# Editing a nanobody against a RelE/ParE family toxin

The target is a bacterial toxin of the RelE/ParE family, part of a type II toxin-antitoxin system. The site lies along its N-terminal strand and the two helices that follow.

Target sequence: MKIVWLSLAQRDLASIFAYYQNAAGNDVAARLVQRIVHSASNLIDHPYLGPPSATTDGVHELQVARLPYVLPYRVVNERIEILRVFHESQDRPSAWQNK

Starting nanobody: QVQLVESGGGLVQAGDSLRLSCAASGRTFSPFDMAWFRQAPGKEREFVAAISLRDSSEYYADSVRGRFTISKDNAKNTVNLRMNSLKSEDTAIYYCAASEGLLPFLFAQPGKDLYWGQGTQVTVSS

In silico complex, binder last:
């Protein structure tokens, strides 16, 4: 089982990095993004750890431990595809882009 | 210091497959995250794919997702890019890159050293 970060998730990580780089410097931003990325590794052994999304069929949502981030993802063949990196304080979209 | 050497480029027809390899030489290939970039004539170098050591996460540009596969072989100190269903738009010089973390590949992170290979030409004719 391997983890693939889709392009919207990559852009979300870039936005998070840029925000904390300006607010708290490179080291803080890097450690935060690394913690977010590392949390997805739990899905390798437990692909369905995140509960099903209420809005998007075939999508599950992983809460990043001790951070206000959610990772909507799907399990396709032997891949875990991370769709977004979503901050809990933002308004949720009506559905995740599941393409 | 790490030196990266790409191989496997060439001239192929649209629809063909090709496999690029990137070998580390010099010092121990221990554990940089690795990426492929490409640059077509007259265009800026663009991200293609990256792989993280830490969690085996893979990252793909939208233009190649589903067609290209990045992999790493730690025993051989190589990173490979299998390219299927090649299109004329894939014509470029392909560069291997290494960094202590994944972020410089995705965000052009300032203050991080990147190690670049010399590049290998891929030409896809119709």
């Amino acid at each position: 089982m391997k983890i693939v970060w889709l392009s919207l998730a990559q852009r979300d990580l870039a936005s998070i990095f840029a925000y904390y780089q300006n607010a708290a410097g490179n080291d803080v931003a890097a450690r935060l993004v690394q913690r977010i990325v590392h949390s997805a590794s739990n899905l390798i052994d437990h692909p369905y750890l995140g509960p099903p999304s209420a809005t998007t069929d075939g999508v599950h949502e992983l809460q990043v431990a001790r951070l206000p981030y959610v990772l909507p993802y799907r399990v396709v063949n032997e891949r875990i595809e991370i769709l977004r990196v979503f901050h809990e304080s933002q308004d949720r979209p009506s559905a995740w882009q599941n393409k | 210091q790490v030196q990266l050497v790409e191989s496997g480029g060439g001239l192929v027809q649209a629809g063909d497959s090709l496999r690029l390899s990137c070998a580390a030489s010099g010092r121990t290939f221990s554990p940089f995250d690795m990426a492929w970039f490409r640059q077509a004539p007259g265009k800026e170098r663009e991200f293609v794919a990256a792989i993280s050591l830490r969690d085996s996460s893979e990252y793909y540009a939208d233009s190649v997702r589903g067609r290209f596969t990045i992999s790493k072989d730690n025993a051989k100190n190589t990173v490979n890019l299998r390219m299927n269903s090649l299109k004329s738009e894939d014509t470029a010089i392909y560069y291997c890159a290494a960094s202590e973390g994944l972020l410089p590949f995705l965000f052009a992170q300032p203050g991080k050293d990147l190690y670049w290979g010399q590049g290998t030409q891929v030409t896809v004719s119709s």

Every structure here is computed, and each effect on binding is a judgment about a modelled interface rather than a measurement. Numbering is sequential along each chain, with no antibody scheme. Each design is compared with the parent, the best design so far.

At the start, the binder's CDR2 pairs with the backbone of target Ile3 and Trp5, while its CDR3 rests against the helices around target Phe17.

## S57K, L103F and F107P

Do S57K, L103F and F107P hurt binding? Yes, predicted binding suffers badly. In the parent, Ser57 hydrogen-bonds to target Trp5, while binder Leu103 and Phe107 both meet target Phe17. The variant cannot be placed reliably, so the cause is unresolved.

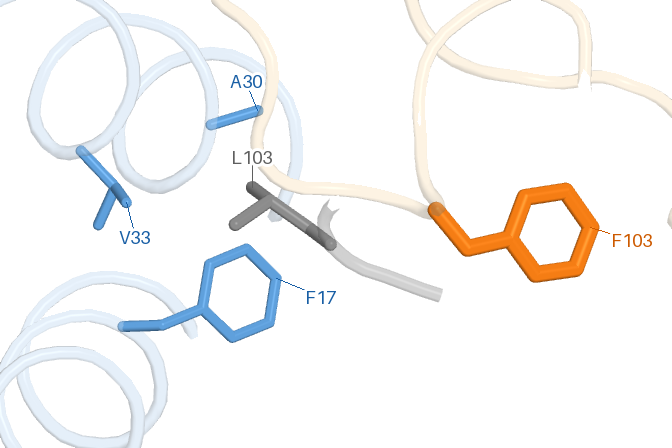
L103F, with the old side chain gray, the new one orange, and target Phe17, Ala30 and Val33 blue. Dashes in these pictures mark polar contacts in a single prediction; some don't hold up in repeat predictions, and the text doesn't count them.

## S57I, L102D and F107I

Which way does binding move with S57I, L102D and F107I? Sharply downward, in the prediction. Isoleucine lacks both the hydroxyl of binder Ser57 and the ring that Phe107 lays against target Ala14 and Phe17. Either loss could matter, but no dependable pose emerges.

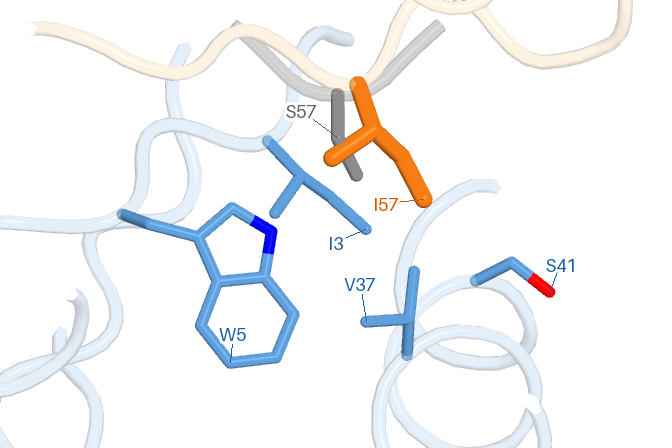
S57I beside target Ile3, Trp5, Val37 and Ser41.

## R54S, E58T and G101L

Are R54S, E58T and G101L likely to make the binder stickier? No, it is predicted to be far less sticky. Of these positions, only Glu58 has steady contacts in the parent, including a salt bridge to target Lys2 that threonine cannot make. The variant's placement is uncertain.

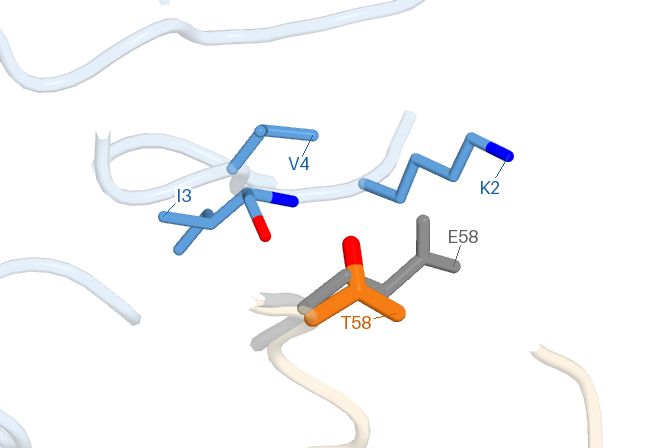
E58T beside target Lys2, Ile3 and Val4.

## D55G

Does D55G hurt binding? No, it is predicted to help greatly, and this design becomes the parent. Binder Asp55 grazes target Val37, His38, Ser41 and Ile44. Gly55 instead brushes target Lys2, and binder Ser56 gains a backbone hydrogen bond with target Ile3. A small, flexible glycine probably lets CDR2 extend its pairing with the strand.

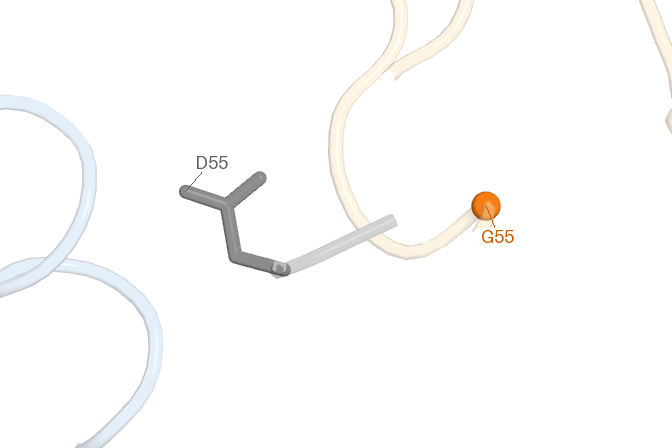
D55G, with no target residue near enough to draw.

## S57T, L103Y and L106K

In which direction do S57T, L103Y and L106K take binding? Predicted binding deteriorates severely. The parent's Leu103 contacts target Val33, and its Leu106 meets target Gln10 and Leu13. Bulk or charge may suit this largely nonpolar surface poorly, though there is no reliable pose to check.

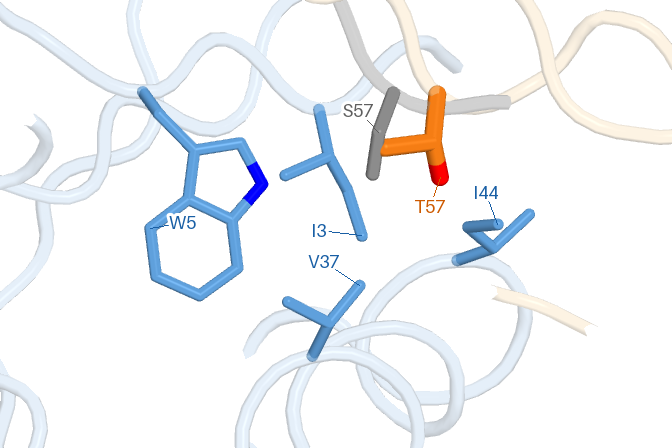
S57T beside target Ile3, Trp5, Val37 and Ile44.

## S57T, Y59Q and L106A

Should S57T, Y59Q and L106A give a stickier binder? No, a much weaker one is expected. The edits remove the ring of binder Tyr59 from target Trp5 and Gln10 and shorten binder Leu106. Lost packing is plausible, but the variant finds no convincing position.

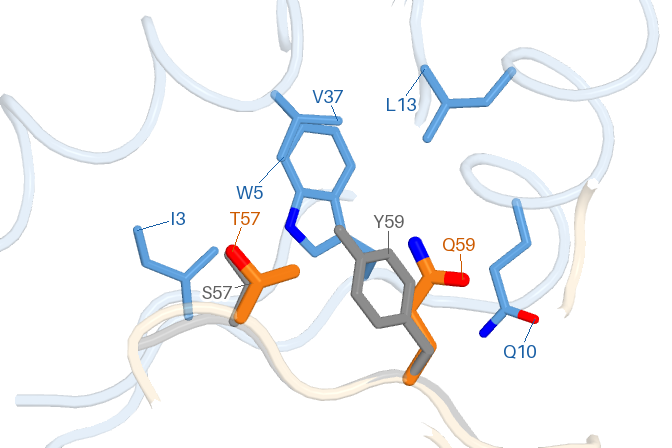
Y59Q and S57T near target Ile3, Trp5 and Gln10.

## G55R, S57N and E58W

How does binding change with G55R, S57N and E58W? It falls steeply in the prediction. The binder shifts, leaving its Asn57 against target Asn26 and its Trp58 skimming target Asp27. The hydrogen bonds these positions make to the strand in the parent are gone, and binder Tyr60 leaves target Val4.

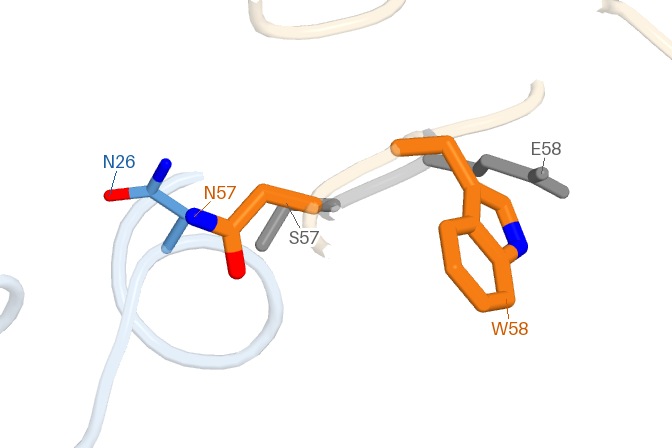
E58W and S57N with target Asn26.

## G55H, S57T and L103N

Is binding harmed by G55H, S57T and L103N? Yes, the predicted harm is large. Histidine puts a side chain back at binder position 55, and polar asparagine replaces the leucine against target Val33. Both could contribute, but the modelled complex is too uncertain to say.

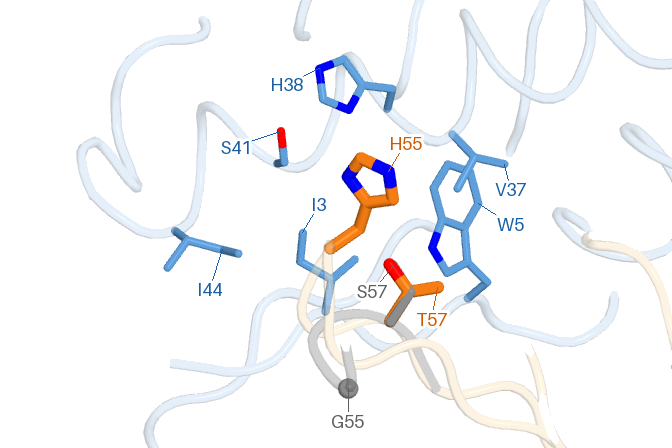
G55H and S57T near target Ile3, Trp5, His38 and Ser41.

## G101L, L102K and L114G

Are G101L, L102K and L114G likely to strengthen binding? Yes, it is predicted to improve, and all three pass into the new parent. Binder Leu101 and Lys102 lightly touch target Ala30 and Gln34, where previously only Leu102 brushes Gln34. Binder position 114 makes no lasting contact either way. Such faint contacts do not explain the gain.

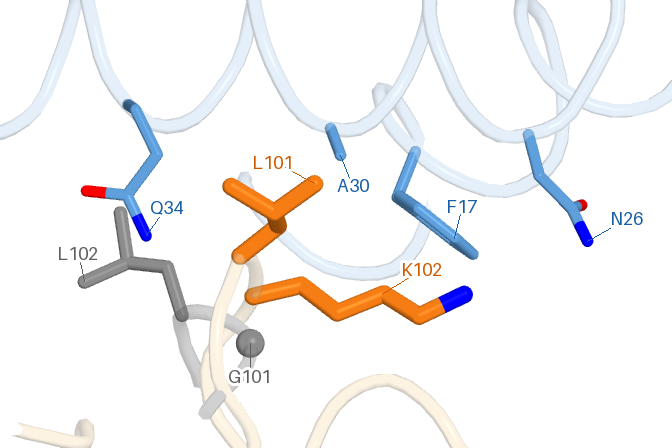
L102K and G101L near target Phe17, Ala30 and Gln34.

## L106I

Which way does L106I move binding? Far downward, by prediction. Binder Leu106 sits against target Ala14 and Phe17 in this parent, whereas Ile106 meets target Gln10. Binder Leu103 and Phe107 take up the vacated contacts, apparently without compensating. Since isoleucine is the same size but branches nearer the backbone, shape seems to matter here.

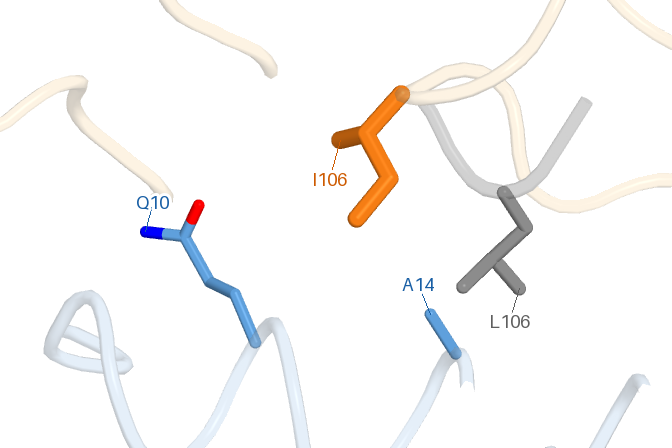
L106I beside target Gln10 and Ala14.

## S57G, Y59F and L101I

Do S57G, Y59F and L101I hurt binding? Yes, predicted binding suffers. Binder Phe59 keeps the tyrosine's contacts and adds target Val37, while binder Ile101 stays peripheral. Gly57 loses the hydrogen bond to target Trp5, and binder Ser56 switches its backbone bond from target Ile3 to Trp5. The altered strand pairing may be the cost.

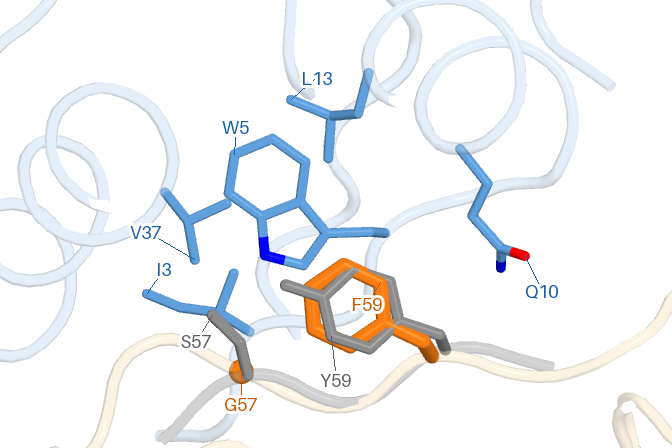
Y59F and S57G near target Ile3, Trp5, Gln10 and Val37.

## D33E, K102T and L106F

Will D33E, K102T and L106F make the binder stickier? No, it is predicted to be less sticky. Binder Glu33 stays off the interface and Thr102 only grazes target Gln34. Binder Phe106 loses the leucine's hold on target Ala14 and Phe17, which again suggests a need for leucine's shape, though this edit is not isolated.

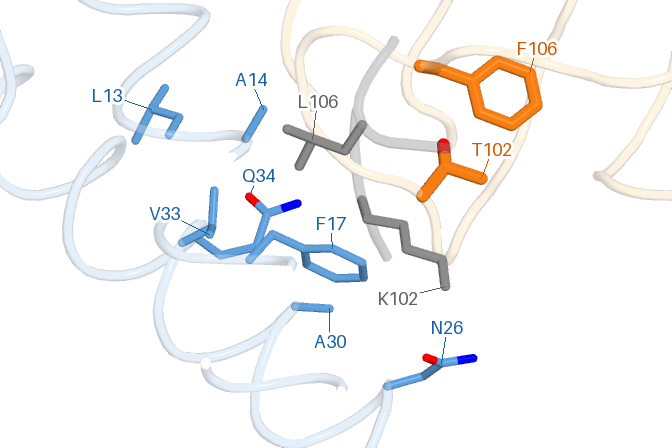
K102T and L106F near target Ala14, Phe17 and Gln34.

## E58Y, Y59F and L103F

In which direction do E58Y, Y59F and L103F move binding? Neither: the prediction is about the same, and the parent stays. Binder Tyr58 keeps the backbone bonds to target Ile3 and Trp5, so these do not require glutamate. Binder Phe59 and Phe103 both reach target Val37, but binder Tyr60 loses target Val4. Gains and losses may cancel.

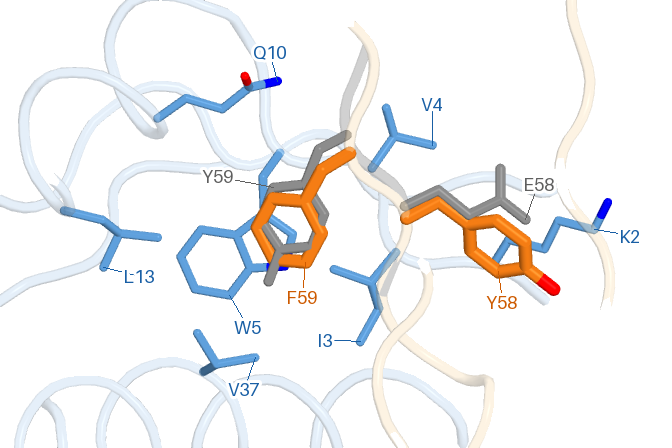
E58Y and Y59F near target Lys2, Val4, Trp5 and Val37.

## D33T, S56D and S99N

Do D33T, S56D and S99N weaken binding? No, they are predicted to help, and this design becomes the parent. Binder Asp56 keeps the backbone bond with target Ile3, adds a hydrogen bond to Ser41 and rests against Ile44. Binder Phe32 also gains contact with target Gln34. Linking strand and helix through Asp56 is a plausible benefit, though binder Thr33 and Asn99 could act indirectly.

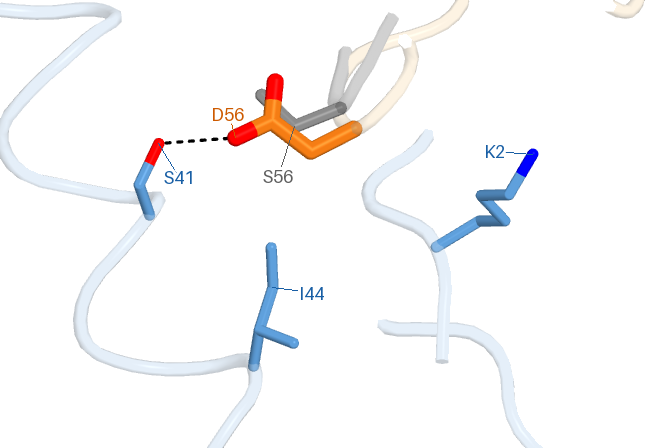
S56D beside target Lys2, Ser41 and Ile44.

## F32H, Y59N and F105S

Are F32H, Y59N and F105S likely to tighten binding? No, it is expected to be far weaker. The parent's three rings cover target Gln34, Trp5, Gln10 and Leu13. Smaller, more polar replacements probably give up that packing, although no trustworthy pose results.

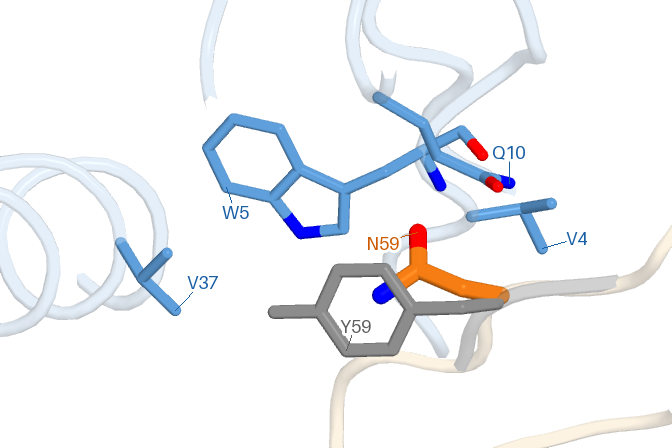
Y59N beside target Val4, Trp5, Gln10 and Val37.

## G55P

Where does G55P send binding? Steeply downward, in the prediction. The backbone of binder Gly55 hydrogen-bonds to target Lys2 in this parent. Pro55 instead presses against target Ile3, Val37, His38 and Ser41, the pose moves, and binder Asp56 loses target Ser41 and Ile44. Rigid proline probably cannot adopt the conformation glycine allows.

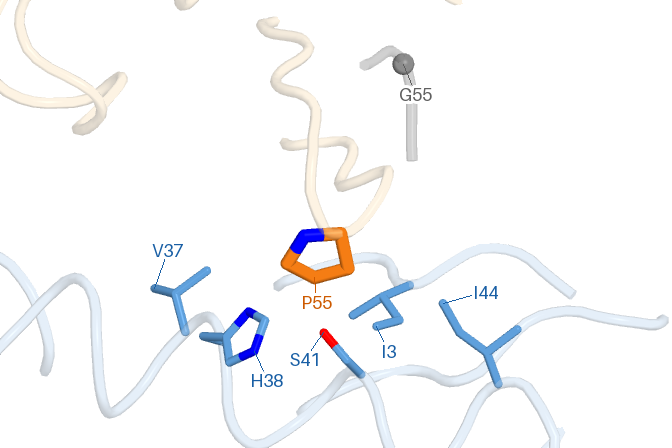
G55P beside target Ile3, Val37, His38 and Ser41.

## F32T

Does F32T hurt binding? Yes, modelled binding weakens. Binder Phe32 lies against target Gln34, while the shorter threonine makes no steady contact. Binder Arg65 also comes near target Arg74, so charge repulsion may add to the lost packing.

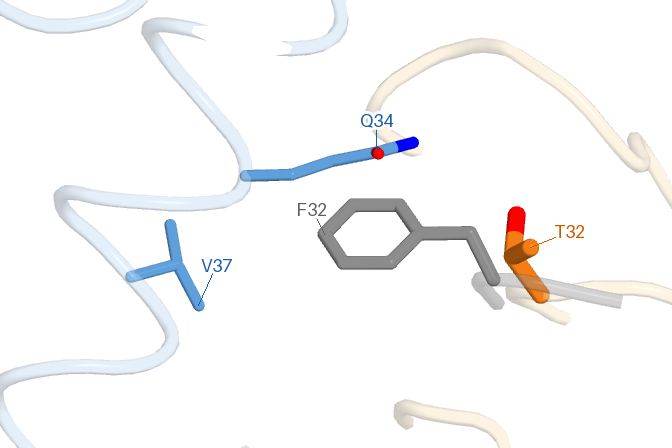
F32T with target Gln34 and Val37.

## S57T, L101M and F105L

Should S57T, L101M and F105L make the binder stickier? No, it is predicted to be much less sticky. In a shifted pose, binder Thr57 touches target Ile3 instead of bonding to Trp5. Binder Met101 loses the parent's backbone bond to target Gln34, and binder Leu105 misses target Gln10 and Leu13. No single edit can be blamed.

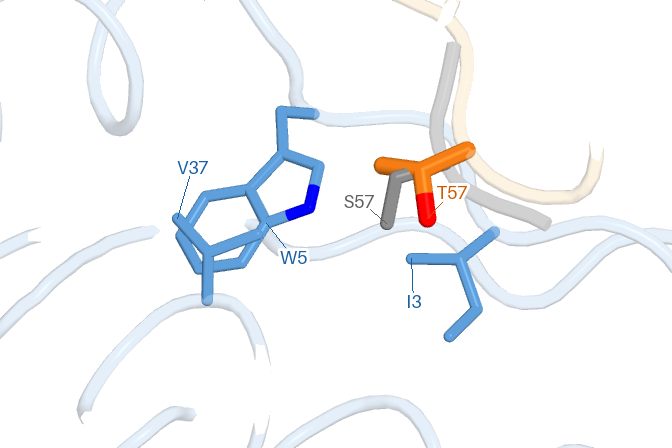
S57T beside target Ile3, Trp5 and Val37.

## S57I, E58V and Y59N

Which way does binding go with S57I, E58V and Y59N? Predicted binding drops greatly. The edits remove the binder's hydroxyl and aromatic ring beside target Trp5, along with the charge that pairs with target Lys2. This probably loosens the grip on the strand, but the variant has no reliable placement.

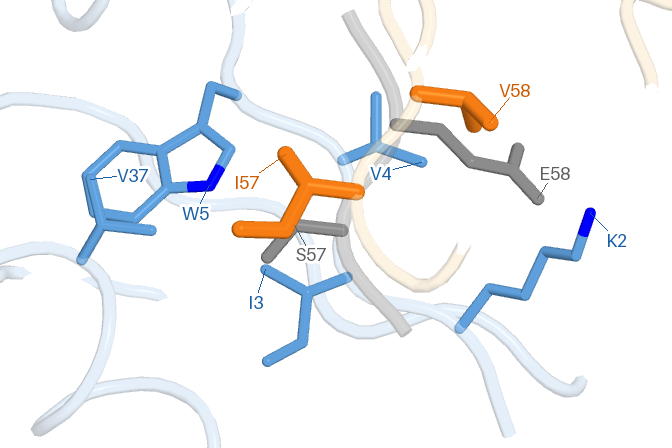
E58V and S57I near target Lys2, Ile3 and Trp5.

## The resulting design

The best design carries D33T, D55G, S56D, S99N, G101L, L102K and L114G. It is predicted to bind far better than the start, with a confidently modelled interface.

Final sequence: QVQLVESGGGLVQAGDSLRLSCAASGRTFSPFTMAWFRQAPGKEREFVAAISLRGDSEYYADSVRGRFTISKDNAKNTVNLRMNSLKSEDTAIYYCAANELKLPFLFAQPGKDGYWGQGTQVTVSS

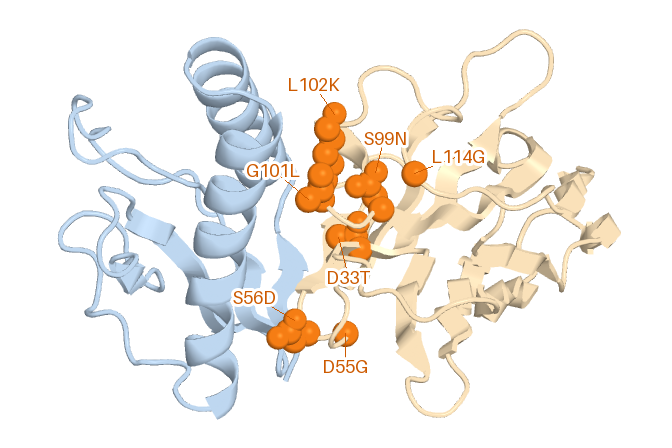
The final complex, with the target pale blue, the binder pale orange and side chains that differ from the start as orange spheres.

## What this target wants

The predictions favor a CDR2 that pairs with the backbone of target Ile3 and Trp5. Glycine at binder position 55 has the clearest support, from single edits. Binder Asp56, reaching target Ser41, and Ser57, bonding to target Trp5, also look favorable. Every design replacing Ser57 fares worse, though always with other edits present. Binder position 58 can keep its backbone bonds as glutamate or tyrosine, and position 59 appears to need an aromatic ring against target Trp5 and Gln10.

On the helices, the predictions favor binder Leu106 against target Ala14 and Phe17, binder Phe32 against target Gln34 and, less certainly, binder Phe105 against target Gln10 and Leu13. They argue against stiffening or enlarging position 55, trading interface rings for small polar side chains, and assuming that any hydrophobic residue can stand in for Leu106.